Target, the trypsin-like peptidase domain-containing protein from Corynebacterium: MLPSNLARITNGSRYCSGVLCTPDTVLTCAHFFRDVSGTTFIWIRGKRLVYKELKIIPGTDVAVLTLPTRISIAPDELPTFGPSPLPGALTATFGLGGTTRSNSHFRVRHGRFFMRVPFAMSRDRKTKVRPAGWIFNHNAAVLGDSGGPVYSNGKLFAVQSMIMAPGGVNTHVATVALVDEAMIR
Starting design, a 65-residue minibinder: MRAFEKSSKKVGIRIRLIIRRVKPDQLVVIFVGVVDDDDDDDDDRERELEKFFQDLADLLEIEPI

This is the structural model for those sequences.
């Protein structure tokens, strides 16, 4: 079943994931927008939209997209924000990595929360996350998953950002950017 | 089995990641970490924290996806 709040964000051949948090607001990763060219489309609930506004949250890998129109969606289909969980808690990450363009095809990556860290960054120093979480996923996060929502105890606490892959080998450890409801206000 | 470890007493962080492949399609990952909540507002601590995570990113080859 496709989660009704999951978004695909495309720019040319590149894509990432996102989550509708209000009828007109999508959370996603910020790093996707660093190298965009041409039009970025948001695919959500059978619609193709171009955002009205892009807000990059300072200091972390979170972007907020304001849609040009409200999406018809039931209030209980929108996520509820919660705090990052304790170490060992079960997590679920929703994303479109490894999928086709169809919004009916997504993956859920089940895992466990390792810990919160005050800071994380990519090897090239261009992607920074503050604060961050580290998660082990039984099925590793892959290209296209970034921006997708991360849940624990049914509450949204982060978006997918980066992976650890020393020697080119995906460790199944993901860095996630912690989010809170203030970001969408 | 691969093991990665980084620690700094200055920033109060110790992280150890152990990766073991038990089957061709199955990994066991042990992540042991401590982040000391030493709330010194010293500019030296902030610089050391950033340096710690820069080095960690190089060691673990952290990449956005």
Every structure and every binding effect described here was computed; nothing was measured.

The first mutant combined L27P and G33A on the binder's strand 3 with I62V on strand 4 and I65V in the C-terminal loop. The predicted effect was negative. Ile62 had lain against the target's Ser122, Met162 and Met164, and the valine lost Met164. Val65 kept its backbone hydrogen bonds to Gly144, Ser161 and Ser146 but gave up Ala141. Pro27 still touched His172, and Ala33 made no lasting contact. Valine is smaller than isoleucine, which may have cost some packing, but four swaps came together and none can be singled out.

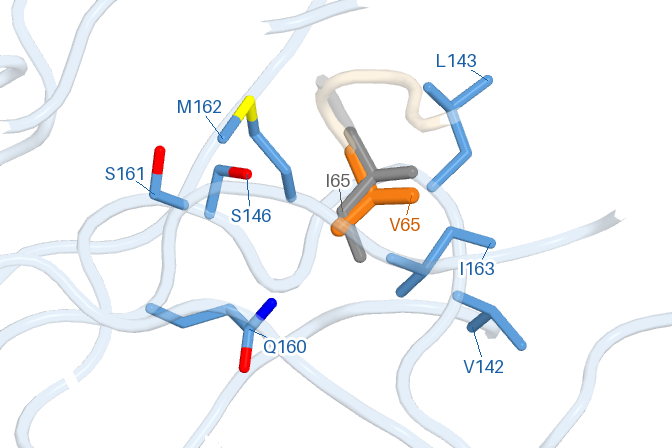
I65V, with the old side chain in gray, the new one in orange and target residues including Val142, Leu143 and Ile163 in blue. Here and below, any dashes link polar atoms that lie close in one sampled model; the text follows the consensus of the predictions, so the two can differ.

The second mutant, again built on the starting design, carried F31W and G33M, both on strand 3. It was predicted to destabilize the complex. Phe31 had packed against the target's Phe114, Met115, Trp134 and Val173; Trp31 held none of them, and Met33 found no stable partner either. Both new side chains are larger than the old ones, so crowding is a plausible cause, though the pair was not separated.

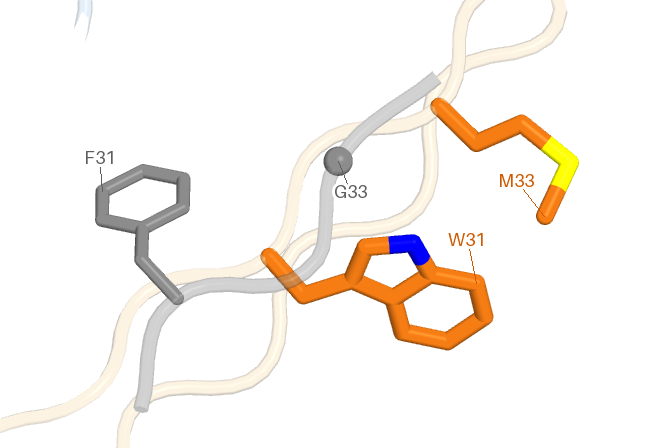
F31W and G33M, with the old binder laid onto the new pose; no target residue is close enough to be drawn.

Next came I19Y on strand 2, F53Y and Q54N on helix 1, and E61I in the loop after it. The predicted effect was strongly negative, and the model gave no pose reliable enough to read new contacts from. In the baseline, Glu61 formed a salt bridge with the target's Arg123 and its side chain hydrogen-bonded to the backbone of Gly167. Isoleucine has no charge to offer Arg123, which may have contributed. Phe53 had covered Val117, Pro118, Phe119 and Trp134, Gln54 had met Met121 and Arg125, and Ile19 had met Thr171.

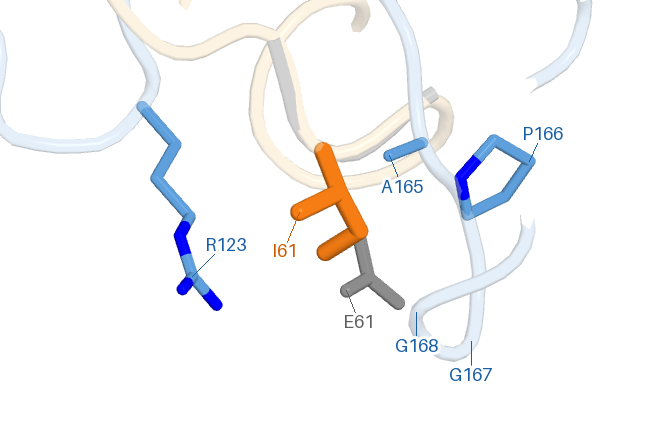
E61I, with the target's Arg123, Ala165, Pro166, Gly167 and Gly168.

The fourth mutant joined L49F and F53L on helix 1 to I62E and E63A on strand 4. It was predicted to destabilize the complex by a large margin, again without a dependable pose. Ile62 had sat among Ser122, Met162 and Met164 of the target, while Glu63 had paired with Arg123. I62E put a charge where the baseline had a greasy side chain, and E63A removed one beside an arginine. Both changes look unfavorable on simple chemistry, but the helix swaps may have mattered too.

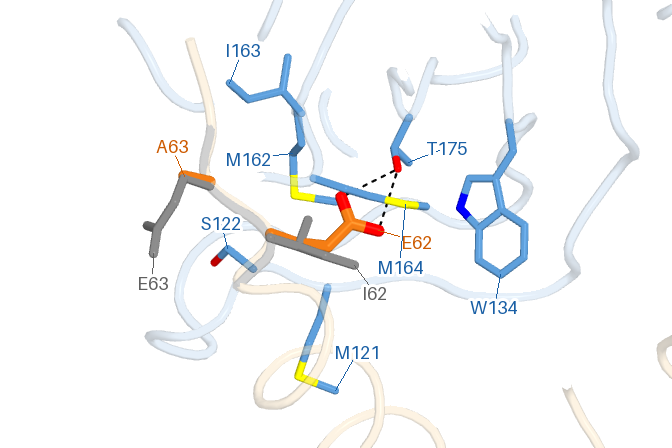
I62E and E63A, with target residues including Ser122, Met162, Ile163 and Met164.

Then L27V on strand 3 was combined with L56I and L60I on helix 1 and E61I in the loop. The predicted effect was strongly negative, and the pose was too uncertain to interpret. Leu56 had packed against the target's Trp134, and Leu60 against Met164; Leu27 had made only light contact with Asn170 and His172. As before, E61I removed the charge facing Arg123, a possible but unisolated cause.

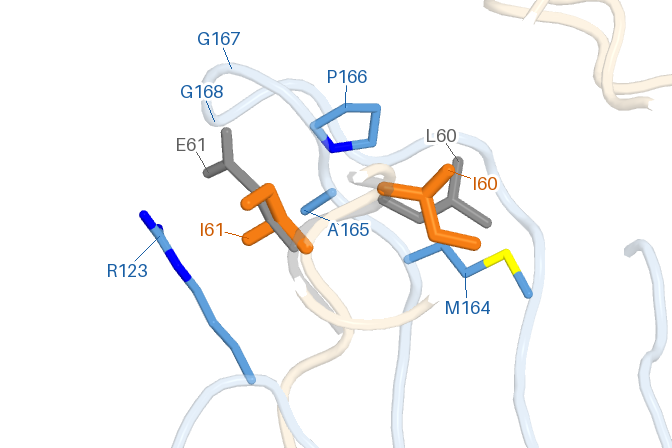
E61I and L60I, with the target's Arg123, Met164, Ala165, Pro166, Gly167 and Gly168.

The sixth mutant held F4V on strand 1, F31L on strand 3, A57R on helix 1 and E63T on strand 4. It was predicted to destabilize the complex severely, with no trustworthy pose. In the baseline, Phe4 covered the target's Pro166, Phe31 lay across Phe114, Met115, Trp134 and Val173, and Ala57 touched Met121. E63T gave up the negative charge next to Arg123, which may have hurt, but the mutant cannot say which swap mattered most.

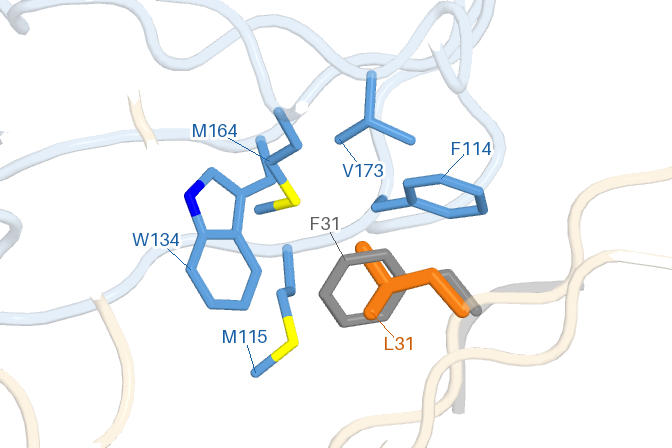
F31L, with the target's Phe114, Met115, Trp134, Met164 and Val173.

Another mutant of the starting design brought together R2N on strand 1, L17R on strand 2, and L49W and Q54E on helix 1. The predicted effect was negative. Arg2 had used its side chain to hydrogen-bond to the backbone of the target's Pro166, and Asn2 did not. Trp49 lost Pro118, while Arg17 lost light contacts with Met164 and Val173. Glu54 stayed against Met121 and Arg125 but lost its backbone hydrogen bond to Arg125. Placing a charge at position 17, near nonpolar residues, may have been costly. Phe4, Ile15 and Ile19 lost contacts as well.

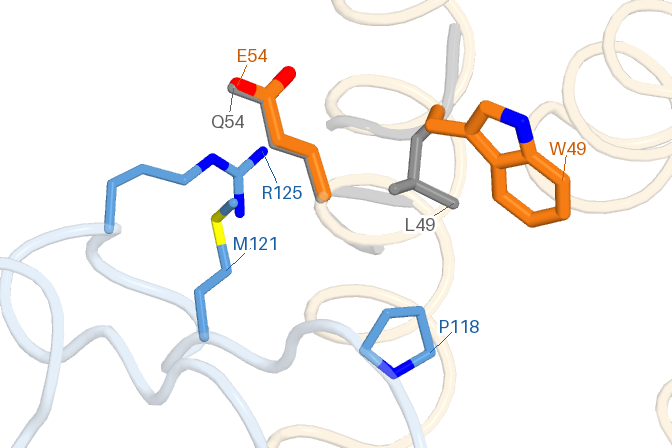
Q54E and L49W, with the target's Pro118, Met121 and Arg125.

The eighth mutant carried F4Y on strand 1, F31L and G33A on strand 3, and D58E on helix 1. It was predicted to stabilize the complex, and all four swaps entered the baseline. Tyr4 kept the contact with the target's Pro166. Leu31 kept Phe114, Met115 and Trp134 but released Val173, and Ala33 now rested on Met115. Glu58 only grazed Arg123 and Arg125, where Asp58 had formed a salt bridge with Arg125. The small nonpolar gain at position 33 may have helped, but the contacts show losses too and do not fully explain the result.

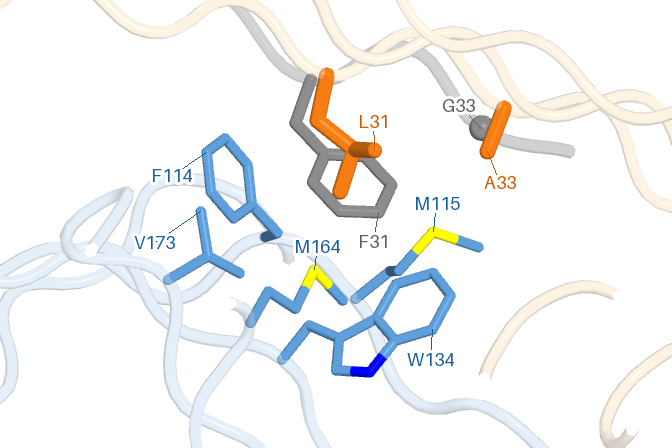
F31L and G33A, with the target's Phe114, Met115, Trp134, Met164 and Val173.

On this new baseline, E50Q on helix 1 was paired with E61K in the loop. The predicted effect was neutral. Gln50 still covered the target's Phe119. Lys61 stood near Arg123 with the same charge, losing the salt bridge and the hydrogen bond to Gly167, yet it kept its contacts with Arg123 and Pro166. Glu58 gained a salt bridge with Arg123, which may have offset part of the loss.

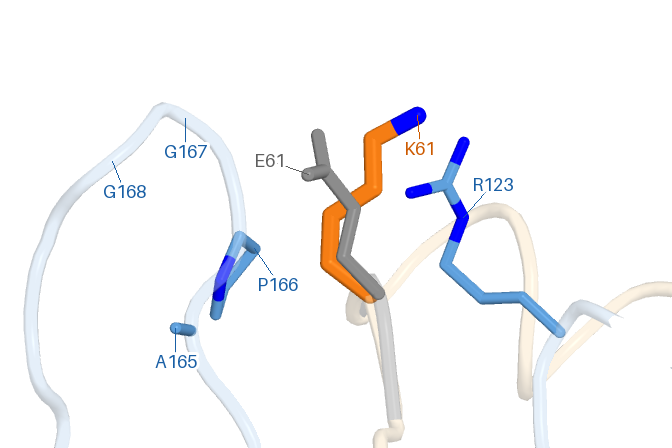
E61K, with the target's Arg123, Ala165, Pro166, Gly167 and Gly168.

The tenth mutant included F53Y and Q54A on helix 1, E61G in the loop and I62V on strand 4. It was predicted to destabilize the complex. Tyr53 kept the target's Pro118, Phe119 and Trp134 but lost Val117. Ala54 still met Met121. Gly61 retained only its backbone hydrogen bond to Ala165, and Val62 again lost Met164. Tyrosine's added polar group may have suited this nonpolar patch less well than phenylalanine, though the other swaps cloud that reading.

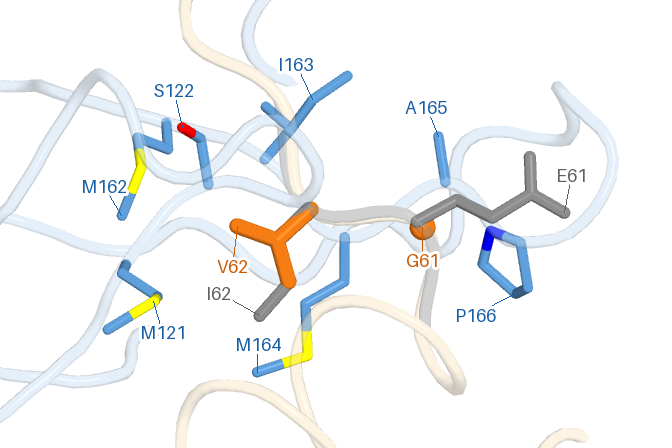
I62V and E61G, with target residues including Ser122, Met162, Met164 and Ala165.

E61G and I62V then returned alongside V28E on strand 3 and E63K on strand 4. This time the predicted effect was neutral. Residue 28 had no stable target contact before or after. Lys63 lost the salt bridge with the target's Arg123 but kept its backbone hydrogen bonding with Ile163 and leaned on that residue. E61G and I62V were therefore tolerated in this setting, which makes F53Y or Q54A a likelier source of the previous mutant's loss, without proving it.

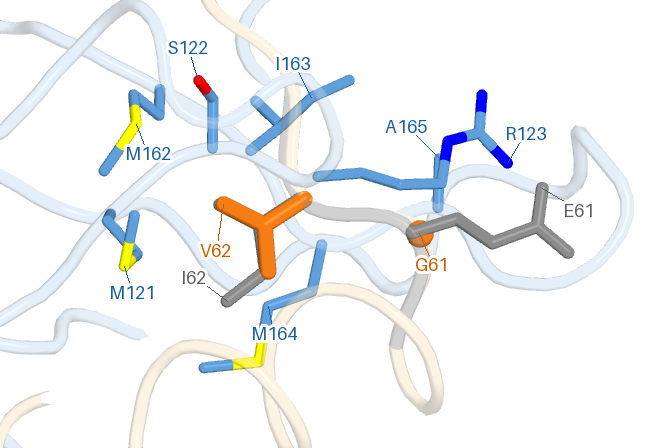
I62V and E61G, with target residues including Ser122, Arg123, Met162 and Met164.

The twelfth mutant put together L17Y on strand 2, V29Y on strand 3, E58T on helix 1 and I62M on strand 4. The predicted effect was strongly negative. Met62 gave up the target's Ser122 while gaining Trp134, and Tyr29 moved from Phe136 to Pro166. Thr58 kept only a light touch on Arg123. Losing the negative charge at position 58, close to two arginines, may have hurt. Tyr4 also came away from Pro166, and Ile19 from Thr171.

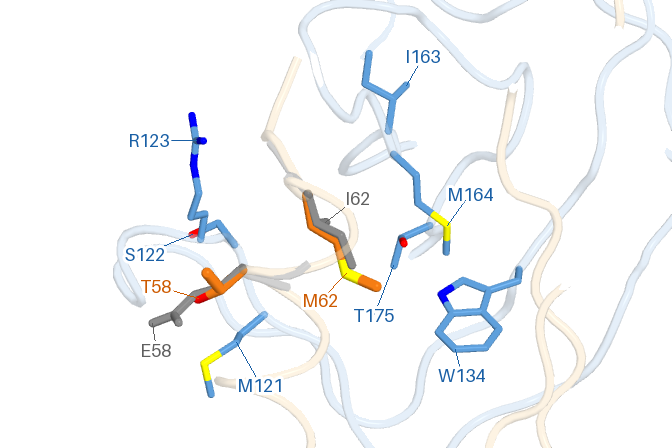
I62M and E58T, with target residues including Arg123, Trp134, Ile163 and Met164.

Next, L31T on strand 3 was joined by E50H and Q54K on helix 1 and E63R on strand 4. The mutant was predicted to destabilize the complex. Thr31 kept the target's Phe114 but lost Met115 and Trp134. His50 reached Phe119 and Met121, while Lys54 came close to Arg125, a like charge. Arg63 lost the salt bridge with Arg123, though its side chain gained a hydrogen bond to the backbone of Ala165. Added positive charge near the target's arginines is a plausible cause.

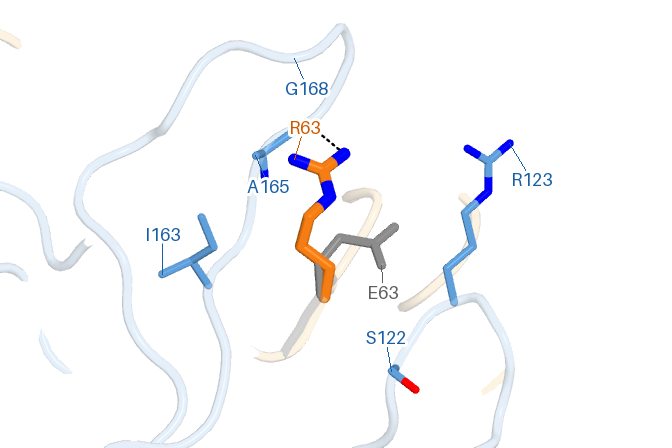
E63R, with the target's Ser122, Arg123, Ile163, Ala165 and Gly168.

Y4W on strand 1, L31F on strand 3, L60M on helix 1 and E63R on strand 4 made up the following mutant. The predicted effect was strongly negative. Trp4 lost the target's Pro166. Phe31 regained Val173 and added Met164 but lost Met115, and Met60 kept Met164 and added Pro166. Arg63 again lacked the salt bridge with Arg123. The larger Trp4 may not have fitted, but the swaps were not tested apart.

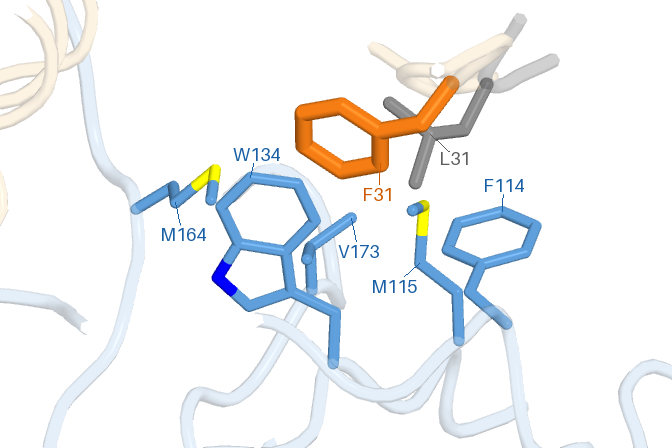
L31F, with the target's Phe114, Met115, Trp134, Met164 and Val173.

The fifteenth mutant used V32S on strand 3, Q54A and A57G on helix 1, and P64A on strand 4. It was predicted to stabilize the complex, so all four swaps joined the baseline. Ala54 still met the target's Met121, and Ala64 still met His31 and Thr127. Gly57 kept only slight contact with Met121 and Arg123, and residue 32 had no stable contact either way. Ile65 gained Leu143, but Phe53 lost Trp134 and Glu63 lost its packing on Arg123. These contacts do not explain the improvement.

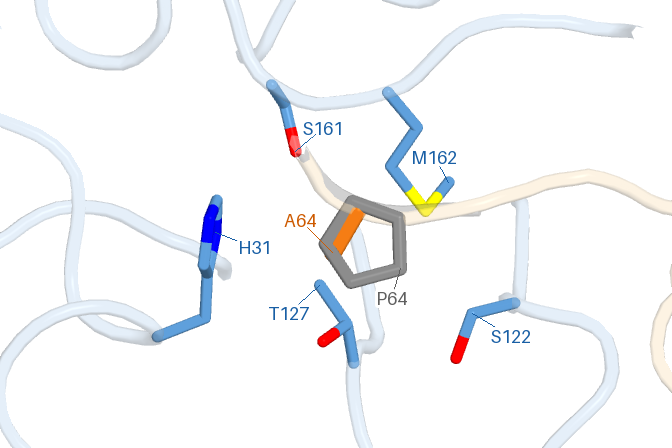
P64A, with the target's His31, Ser122, Thr127, Ser161 and Met162.

To that baseline were added I15V on strand 2 and V35I on strand 3. The predicted effect was positive, and both swaps were carried forward. Val15 kept its place against the target's Trp134. Val35 had only brushed Met115, whereas Ile35 packed against both Met115 and Val117. The larger nonpolar side chain at position 35 probably helped, although I15V was not tested separately.

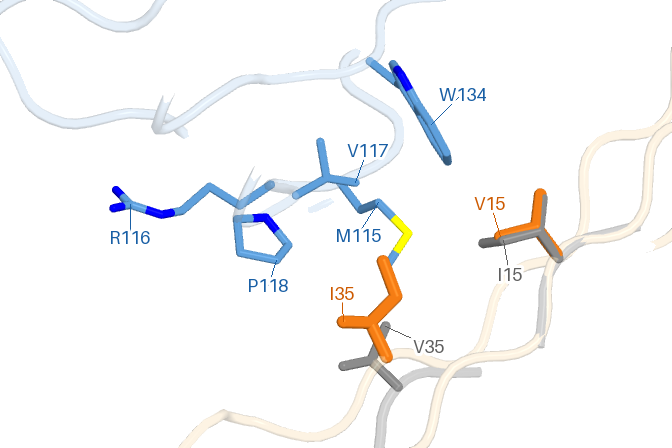
V35I and I15V, with the target's Met115, Arg116, Val117, Pro118 and Trp134.

L27Y on strand 3 and D44E on helix 1 formed the next mutant. Its predicted effect was neutral, and the baseline stood. Tyr27 rested on the target's Val169, just as Leu27 had, and Ile19 gained contact with the same residue. Residue 44 had no stable contact before or after, and its negative charge was unchanged. The similar contacts fit the flat outcome.

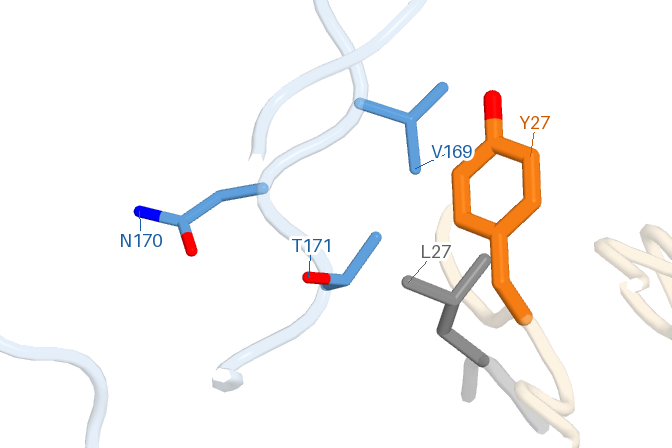
L27Y, with the target's Val169, Asn170 and Thr171.

The last mutant gathered Y4T on strand 1 with E46W, E58Y and L60V on helix 1. It was predicted to destabilize the complex by a large margin, and no pose could be trusted. In the baseline, Tyr4 covered the target's Pro166, Glu46 and Glu58 formed salt bridges with Arg130 and Arg125, and Leu60 packed against Met164. Losing two negative charges that faced arginines is a reasonable suspect, but no swap was isolated.

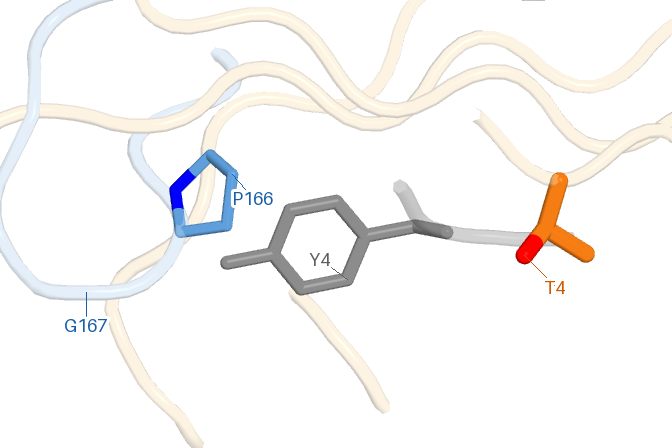
Y4T, laid onto the earlier design's pose, with the target's Pro166 and Gly167.

The best design overall was therefore the mutant that added I15V and V35I. It combined F4Y, I15V, F31L, V32S, G33A, V35I, Q54A, A57G, D58E and P64A, and was predicted to bind far better than the starting design.
Final design: MRAYEKSSKKVGIRVRLIIRRVKPDQLVVILSAVIDDDDDDDDDRERELEKFFADLGELLEIEAI

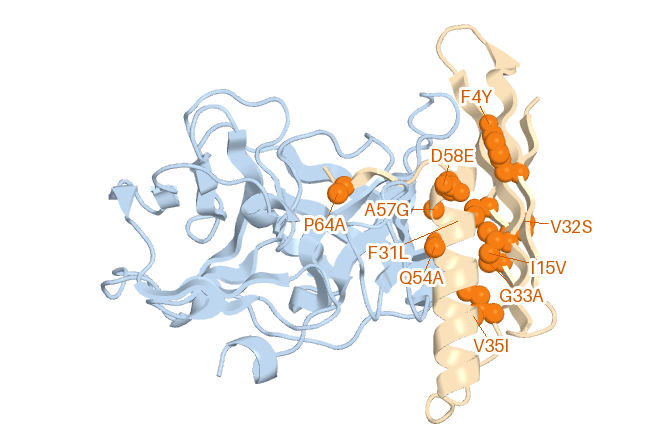
The whole final complex, with the target in pale blue, the binder in pale orange and the side chains that differ from the start as orange spheres.

For this target, the predictions favor a nonpolar core ringed by negative charge. Phe53 is the central helix residue, covering Val117, Pro118, Phe119, Ala120 and Trp134; every mutant that replaced it fared worse, always with other swaps present. Leu49, Leu56 and Leu60 support it against Pro118, Trp134 and Met164. On strand 3, Leu31, Ala33 and Ile35 suit the patch formed by Phe114, Met115, Val117, Trp134 and Val173, while tryptophan or threonine at 31 and methionine at 33 appeared only in losing mutants. An aromatic Phe or Tyr at position 4 suits Pro166; Val, Thr and the larger Trp all came with large predicted losses, though never alone.

Around that core, the predictions favor glutamate at 46, 58, 61 and 63, facing Arg130, Arg125 and Arg123. The rule is not absolute: lysine or glycine at 61 and lysine at 63 each appeared in a neutral mutant. Isoleucine at 61 and arginine at 63 are poorer bets. Position 62 should stay nonpolar, with isoleucine the safest choice, valine sometimes tolerated, and glutamate best avoided. Small residues at 54, 57 and 64 were compatible with a predicted gain, but which of them mattered remains unresolved.